Designing a minibinder for an archaeal ArsR-type protein

The target is an archaeal protein containing an ArsR-type helix-turn-helix domain. Its site is mostly helical, taking in the start of the chain and a long helix further on, with hydrophobic side chains set among charged ones.

Target sequence: MVTTKQIGTLILIMESLKKKEMSISELQKKLGMKRSTLIYYLGIIEEKGWLSKEVQKNIQGSPTILKFKKKEYEVAGKDLLKKQNEEEQKMLNHPLTFEVLKLLKQDASLTSKELHGKTTDYFRKASHLNWLIQKGLIIQEFKITPEGERFLKENSTNTL

Starting binder, a helical design of 76 residues: GDPEDELLEIIMGYADKYGDDVMRKFAKLVTKLVANAGSKSKKRATADEMISLFEENGIENKDADNLLDQALKLVN

Here is the predicted structure of the unmutated complex.
């Protein structure tokens, strides 16, 4: 589990490892980071499958060489974007998308309650409307009602 | 999964397309956005900074919208 503050540091570490294989000590020197902090971040990257460690016993000091798993890294980033695109297509192709857009084209004044009453799936309608608003396919406008106008008139000064 | 883990992976996907440097700058703005979650005006200002970053670096509108939406999920 990563925090928002950790994302930039993880990108920097992985950028360094994409350019050159190096030992933990070499990476620590390059980044100017406390060893315990670096080991923590490397643990996250290793747990995700994006690097491996190899002890070079034939070299003095038996350094641990960090090997970046470029293919696993690229697959992970591409897989999530692919899943997002598939979900977006599912939502765009959903019958409720056409139902809502067609109803609002015919009558742009329909409220969310009226849309719920004119479409077939109550629970999915609420989340689907929010998705359509977020994607900019529909907009939500607020209008004062006659009751609201009477309340304003009766409870405010006539200085406006 | 976790929204932060998803954001990391999305950033990795776009870093392959747009480069690590612009994505690190975006990640810093996400941290700023989360830090400013209690202020409507500061959140808007940070989102405007993100939009400027995307424009300056030629990030396609669909990708920019996705990056902004993912960042805003963290502060809903």
């Amino acid at each position: 589990m990563v925090t928002t503050k950790q994302i930039g540091t993880l990108i920097l570490i992985m950028e360094s490892l994409k350019k050159k294989e190096m030992s933990i000590s070499e990476l620590q020197k390059k980044l100017g980071m406390k060893r315990s902090t670096l080991i923590y971040y490397l643990g996250i990257i290793e747990e995700k499958g994006w690097l491996s460690k190899e002890v070079q016993k034939n070299i003095q000091g038996s350094p641990t060489i960090l090997k970046f798993k470029k293919k696993e890294y690229e697959v992970a980033g591409k897989d999530l974007l692919k899943k997002q695109n598939e979900e977006e297509q599912k939502m765009l192709n959903h019958p409720l998308t056409f139902e809502v857009l067609k109803l609002l084209k015919q009558d742009a004044s329909l409220t969310s309650k009226e849309l719920h009453g004119k479409t077939t799936d109550y629970f999915r309608k609420a989340s689907h409307l929010n998705w359509l608003i977020q994607k900019g396919l529909i907009i939500q406008e607020f209008k004062i009602t006659p009751e609201g106008e009477r309340f304003l008139k009766e409870n405010s000064t006539n200085t406006l | 999964g976790d929204p932060e883990d998803e954001l990391l992976e999305i950033i990795m996907g776009y870093a392959d397309k747009y480069g690590d440097d612009v994505m690190r700058k975006f990640a810093k703005l996400v941290t700023k956005l989360v830090a400013n979650a209690g202020s409507k005006s500061k959140k808007r200002a940070t989102a405007d900074e993100m939009i400027s970053l995307f424009e300056e670096n030629g990030i396609e509108n669909k990708d920019a919208d996705n990056l902004l939406d993912q960042a805003l999920k963290l502060v809903n």

All structures and binding outcomes here are computed, not measured. Each round applies mutations to the current lead, the best design so far, and is compared with it. Mutations always refer to the binder.

1. What do E6P, L7M and D69N do to the starting design? Binder L7 rests on target I7, while E6 and D69 only graze target L80 and K135.

Result: Predicted affinity is much lower, and the binder has no reliable placement. Proline may disturb the first helix, but the three effects cannot be separated.

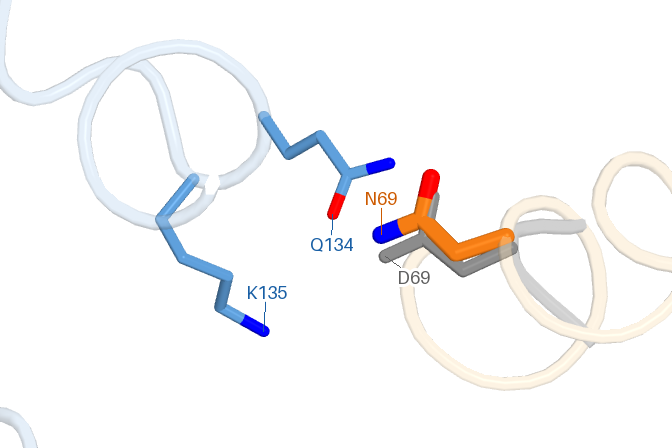
D69N near target Q134 and K135, overlaid on the earlier pose, with the old side chain gray, the new one orange and target residues blue. Each close-up shows one of several predicted models, with close polar atoms joined by dashes; the text goes by what most predictions agree on, which may be fewer bonds.

2. How do R24K, V30L and L74M fare? Binder R24 lies against target I11 and L12 and forms a salt bridge with E15. Binder V30 touches target T4, which L74 just brushes.

Result: The variant has far lower predicted affinity and no dependable pose. Lysine keeps the positive charge, so altered packing at positions 30 and 74 may be responsible.

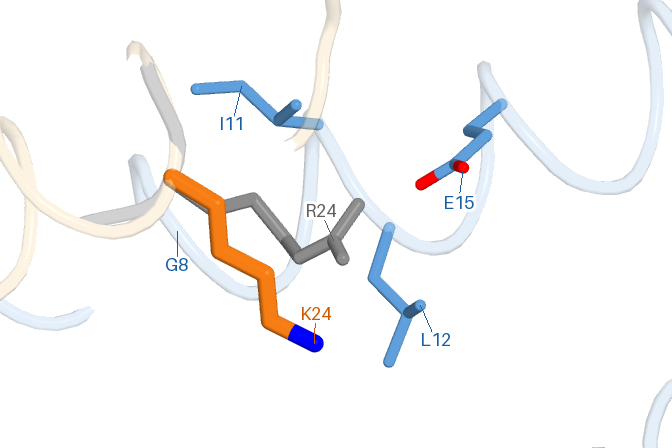
R24K overlaid on the earlier pose, near target I11, L12 and E15.

3. What follows from E4L, E9N and I10V in the first helix? Binder E4 contacts target T3, E9 meets target W50, and I10 sits against target L80, L81 and Q84.

Result: Predicted affinity falls steeply, leaving the binding position uncertain. Asparagine and valine are shorter and less favorable in helices than the residues they replace, which could matter here.

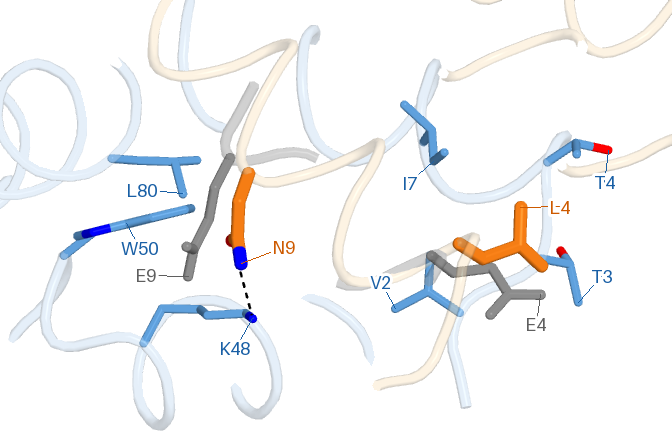
E4L and E9N with target T3, W50 and L80.

4. What happens with two phenylalanines, D2F and Q70F? Binder D2, in the opening loop, touches target M1, and Q70 skims target Q84.

Result: Predicted affinity is far lower, with no trustworthy complex. The sparse original contacts do not explain such a large loss.

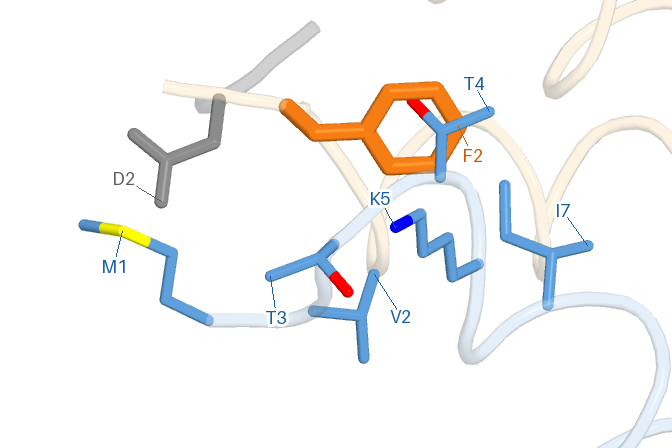
D2F overlaid on the earlier pose, near target M1, V2 and T3.

5. How does the binder respond to E6I, I11L and A27E? Binder E6 grazes target L80, binder I11 meets the target's own I11, and A27 lightly touches target I7, G8 and I11.

Result: No convincing pose emerges, and predicted affinity is much lower. One possible cause is that A27E pushes a larger, charged group toward a nonpolar surface.

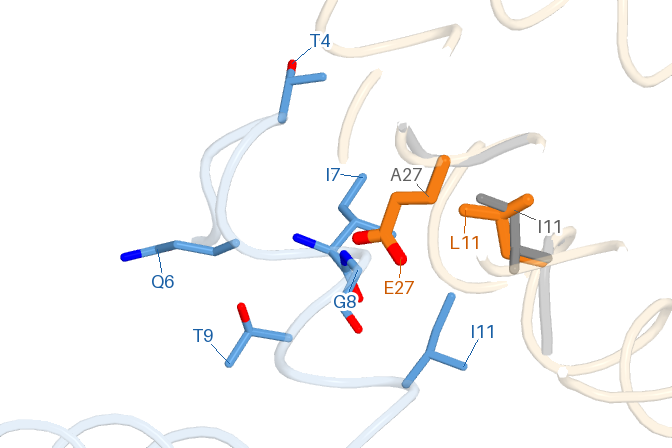
A27E and I11L overlaid on the earlier pose, near target I7, G8 and I11.

6. What is the effect of I10A, D20E and R24E? Binder I10 contacts target L80, L81 and Q84. Binder D20 pairs with target K18 but lies against the like-charged E15, the salt-bridge partner of binder R24.

Result: Predicted affinity drops sharply, and the placement is unreliable. R24E probably turns attraction to target E15 into repulsion, while alanine offers the target leucines less surface.

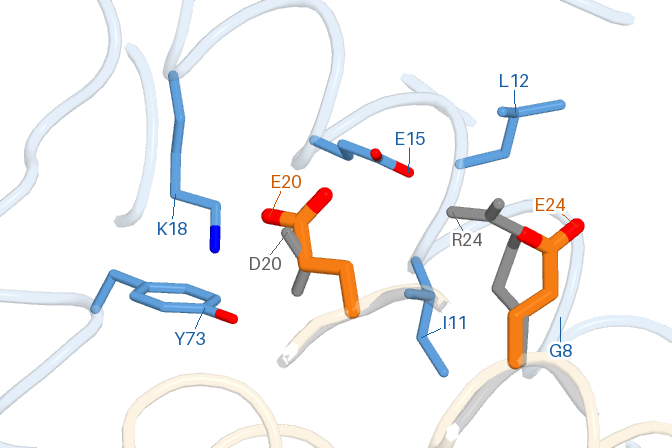
D20E and R24E overlaid on the earlier pose, near target E15 and K18.

7. What comes of M12W with V34T? Binder M12 nestles among target M14, W50 and Y73, and V34 touches target T4.

Result: The pair gives much lower predicted affinity and no settled pose. A rigid tryptophan may fit poorly where flexible methionine sits, though V34T could contribute.

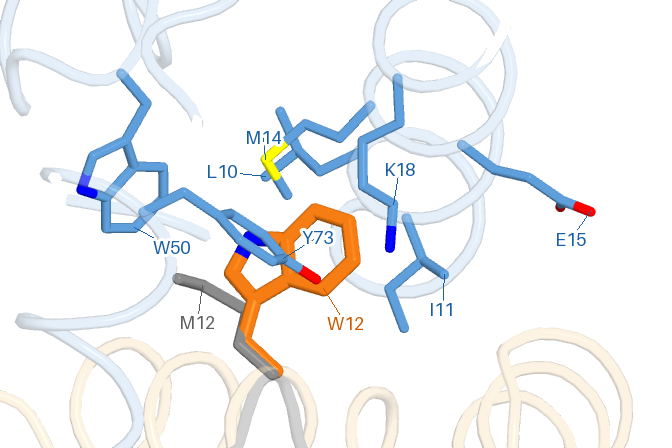
M12W overlaid on the earlier pose, among target M14, W50 and Y73.

8. Where do E6H, D20E and T31I take the design? Binder E6 brushes target L80, D20 sits by target E15 and K18, and T31 touches target K5 and hydrogen-bonds to the backbone of target T4.

Result: Predicted affinity is far lower, and the complex is poorly defined. Isoleucine lacks threonine's hydroxyl, and glutamate keeps a negative charge near target E15; either might be a factor.

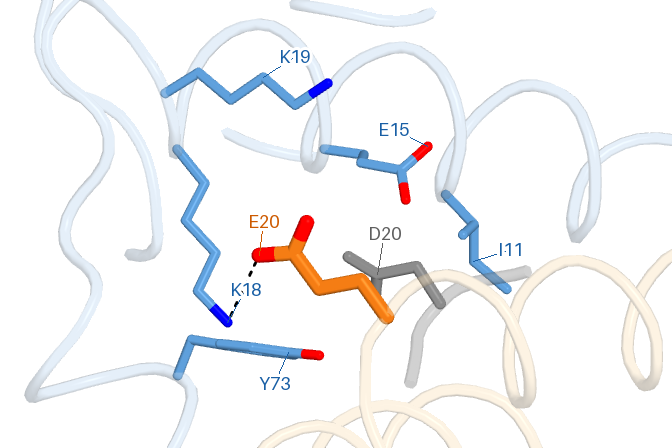
D20E with target I11, E15 and K18.

9. How do L8V, I10V and D20P compare? Binder L8 lies on target L10 and W50, I10 on target L80, L81 and Q84, and D20 by target E15 and K18.

Result: A large fall in predicted affinity comes with no credible pose. The valines shorten two hydrophobic side chains, plausibly loosening the fit, and proline could alter the second helix.

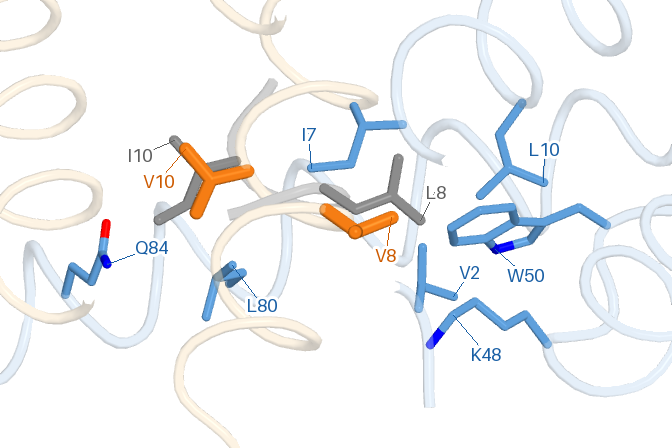
L8V and I10V with target L10, W50 and L80.

10. What do G13Y and D20W bring? Binder G13 scarcely reaches target G77 and L81, while D20 is attracted to target K18 but close to the negative E15.

Result: Predicted affinity is much higher, and this becomes the current lead. Binder Y13 spreads across target E74, G77, K78 and L81, and W20 covers target I11, M14, E15, K18 and F68. Binder D16 gains salt bridges to target K18 and K70, although I10 and N66 lose touch with target Q84. The rings probably fill vacant space, and removing aspartate may relieve repulsion. Neither mutation can be credited alone.

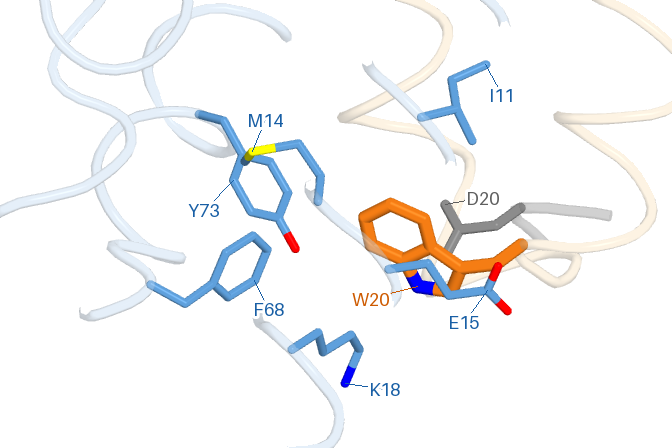
D20W with target I11, M14, E15, K18 and F68.

11. What happens when the current lead takes E9P and I10R? Binder E9 touches target W50, and I10 rests on target L80 and L81.

Result: Predicted affinity is much lower. Binder P9 still meets target W50, but R10 trades target L81 for Q84, and binder D5 loses its salt bridge to target K48. A mid-helix proline and a charge beside two leucines are both plausible liabilities.

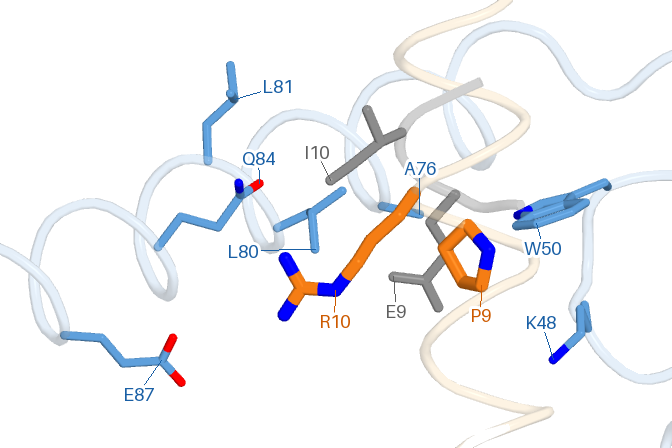
I10R and E9P with target W50, L80, L81 and Q84.

12. How do D5E, E9T and N66K affect the interface? Binder D5 pairs with target K48, E9 touches target W50, and N66 lies against target L81.

Result: Predicted affinity is higher, so all three carry forward into the current lead. Binder E5 keeps the salt bridge and also hydrogen-bonds to the backbone of target V2. Binder T9 contacts target W50, A76 and L80, while K66 adds a hydrogen bond to target N85 and a salt bridge to E88. Longer charged side chains seem to reach extra partners, and threonine's methyl may suit its nonpolar neighbors.

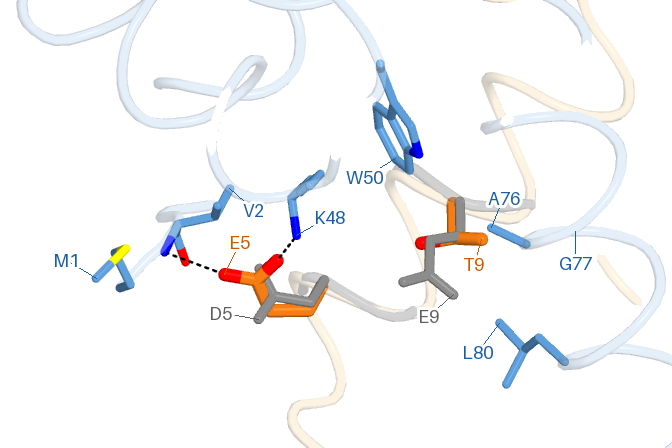
E9T and D5E with target V2, K48, W50, A76 and L80.

13. What do I10Y, W20S and K66L change? Binder I10 sits on target L80 and L81, W20 covers target I11, M14, E15 and K18, and K66 reaches target L81, N85 and E88.

Result: The trio has far lower predicted affinity. Binder Y10 retains both leucine contacts, but S20 meets only target E15, with a hydrogen bond, and L66 merely grazes target L81. Losing both the ring's broad cover and the lysine's polar links likely explains much of this.

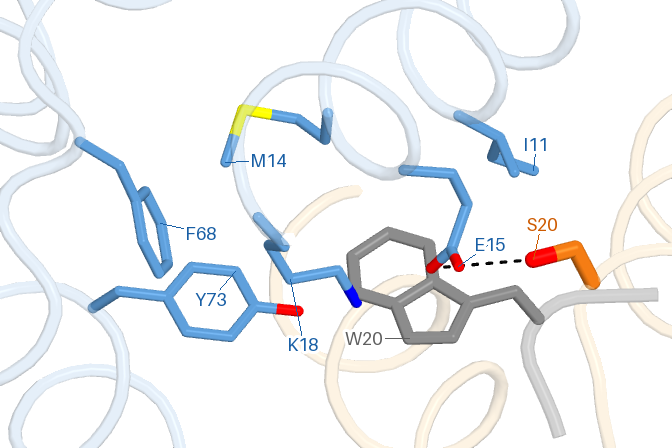
W20S with target I11, M14, E15 and K18.

14. What results from E4D, D21E and A27P? Binder E4 contacts target V2 and T3, D21 brushes target E15, and A27 lightly meets target I7, G8 and I11.

Result: Predicted affinity is lower. Binder D4 adds hydrogen bonds to target T4, P27 settles against target I7 and I11, and E21 has no lasting partner. Elsewhere, binder I10 leaves target L80, and Q70 loses its hydrogen bond to target Q84. Proline may distort the second helix enough to outweigh the gains.

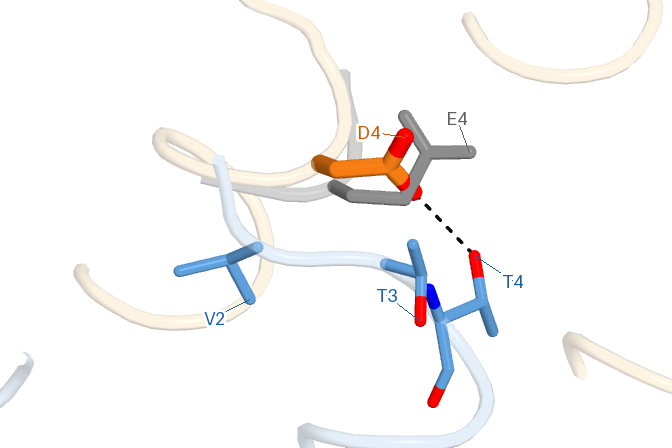
E4D with target V2, T3 and T4.

15. How does the current lead respond to E4L, L8F and Q70Y? Binder E4 touches target V2 and T3, L8 lies among target V2, L10, K48 and W50, and Q70 hydrogen-bonds to target Q84.

Result: The variant comes out lower in predicted affinity. Binder L4 and F8 both miss target V2, and L7 loses target I7, while Y70 keeps the hydrogen bond and adds target L80. A looser hold on the start of the target chain may be the cause.

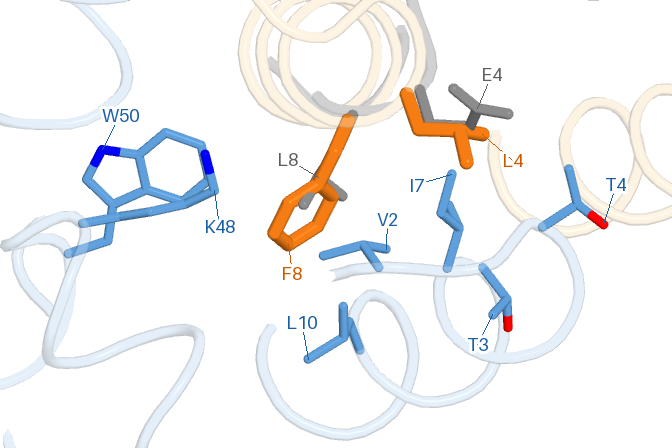
L8F and E4L with target V2, T3, L10 and W50.

16. What does M12W do alongside K73M? Binder M12 sits among target M14, W50 and Y73, and K73 just brushes target Q84.

Result: Predicted affinity is much lower. Binder W12 keeps those neighbors and adds target I45, while M73 grazes target Q134. However, binder L8 loses target K48 and R24 loses target I11. Together with round 7, this suggests that the larger ring displaces nearby contacts, though it is never tested alone.

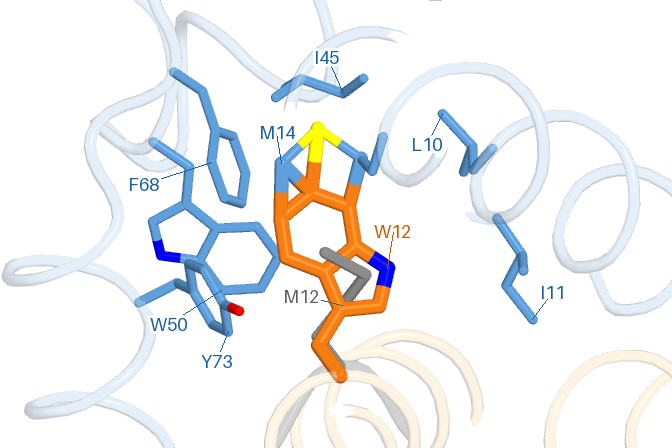
M12W with target M14, I45, W50 and Y73.

17. What is the effect of L7M with R24K? Binder L7 rests on target I7, and R24 touches target I11 and pairs with E15.

Result: Predicted affinity is about the same, and the current lead stays. Binder M7 and K24 preserve those contacts, probably because each keeps the original chemistry. This hints that the accompanying mutations drive the losses in rounds 1 and 2, although the parent design differs there.

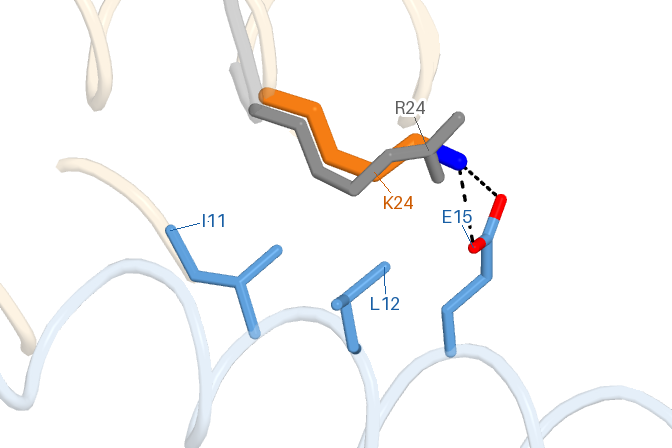
R24K with target I11, L12 and E15.

18. What do two arginines, E4R and M12R, do? Binder E4 lies on target V2 and T3, and M12 among target M14, W50 and Y73.

Result: Predicted affinity is far lower, and no reliable pose remains. Placing a charge in methionine's largely hydrophobic pocket is a likely cause, though E4R may add to it.

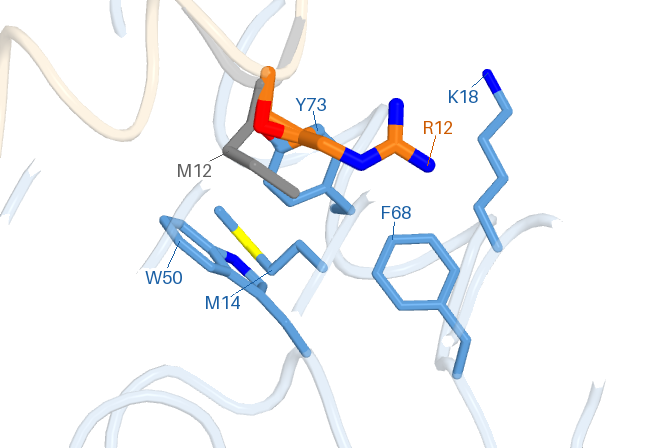
M12R with target M14, W50 and Y73.

19. How do E5R and L8F fare together? Binder E5 hydrogen-bonds to the backbone of target V2 and pairs with K48, while L8 contacts target V2, L10, K48 and W50.

Result: Predicted affinity is essentially unchanged, so the current lead is kept. Binder R5 pairs with target E47 but loses the backbone bond and sits near the like-charged K48. Binder F8 exchanges target V2 for M14, and Y13 and D16 shed some contacts. Gains and losses appear to balance, suggesting that L8F alone may not explain round 15.

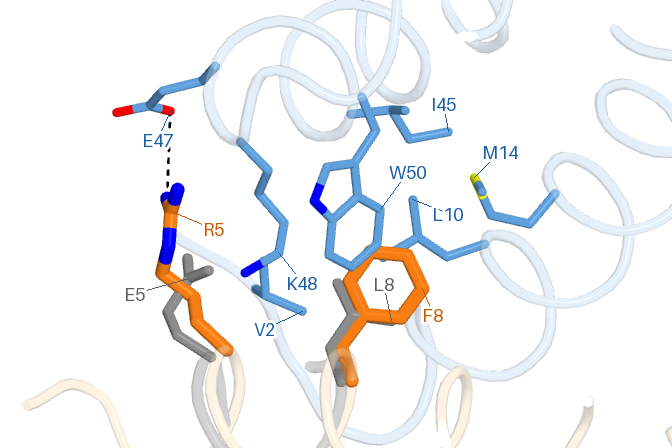
L8F and E5R with target L10, M14, E47, K48 and W50.

The best design overall comes from round 12 and carries D5E, E9T, G13Y, D20W and N66K. Its modelled interface is confident, and its predicted affinity is much higher than that of the starting design.

Final sequence: GDPEEELLTIIMYYADKYGWDVMRKFAKLVTKLVANAGSKSKKRATADEMISLFEENGIENKDADKLLDQALKLVN

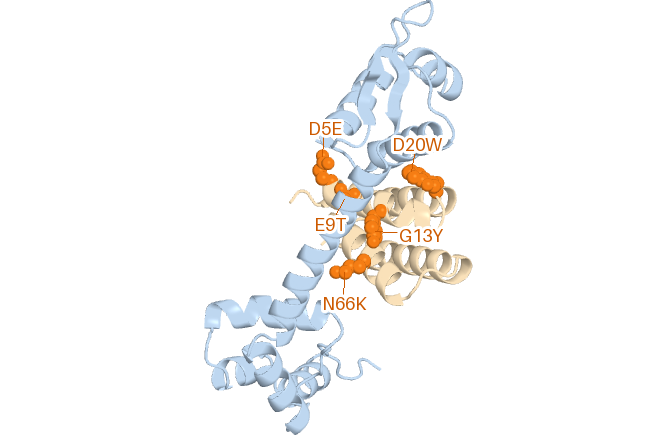
The final complex, with the target pale blue, the binder pale orange and side chains that differ from the start as orange spheres.

What does this target want from a binder? The predictions favor a first helix with hydrophobic side chains at positions 7, 8, 10, 11 and 12, meeting target I7, L10, I11, M14, W50, Y73, L80 and L81, with threonine at 9 beside them. The largest gain comes with two aromatics together: binder Y13 along target E74 to L81, and W20 over target I11, M14, E15 and K18.

Around this core, the favored design pairs charges: binder E5 with target K48, D16 with target K18 and K70, R24 with target E15, K66 with target E88, and D69 with target K135. Methionine at binder position 7 with lysine at 24 appears tolerated, as does arginine at 5 with phenylalanine at 8.

The predictions argue against prolines in the contacting helices, replacing binder I10, tryptophan or arginine at 12, a small residue at 20 and a negative charge at 24. Since every round combines mutations, these preferences remain inferences for any single position.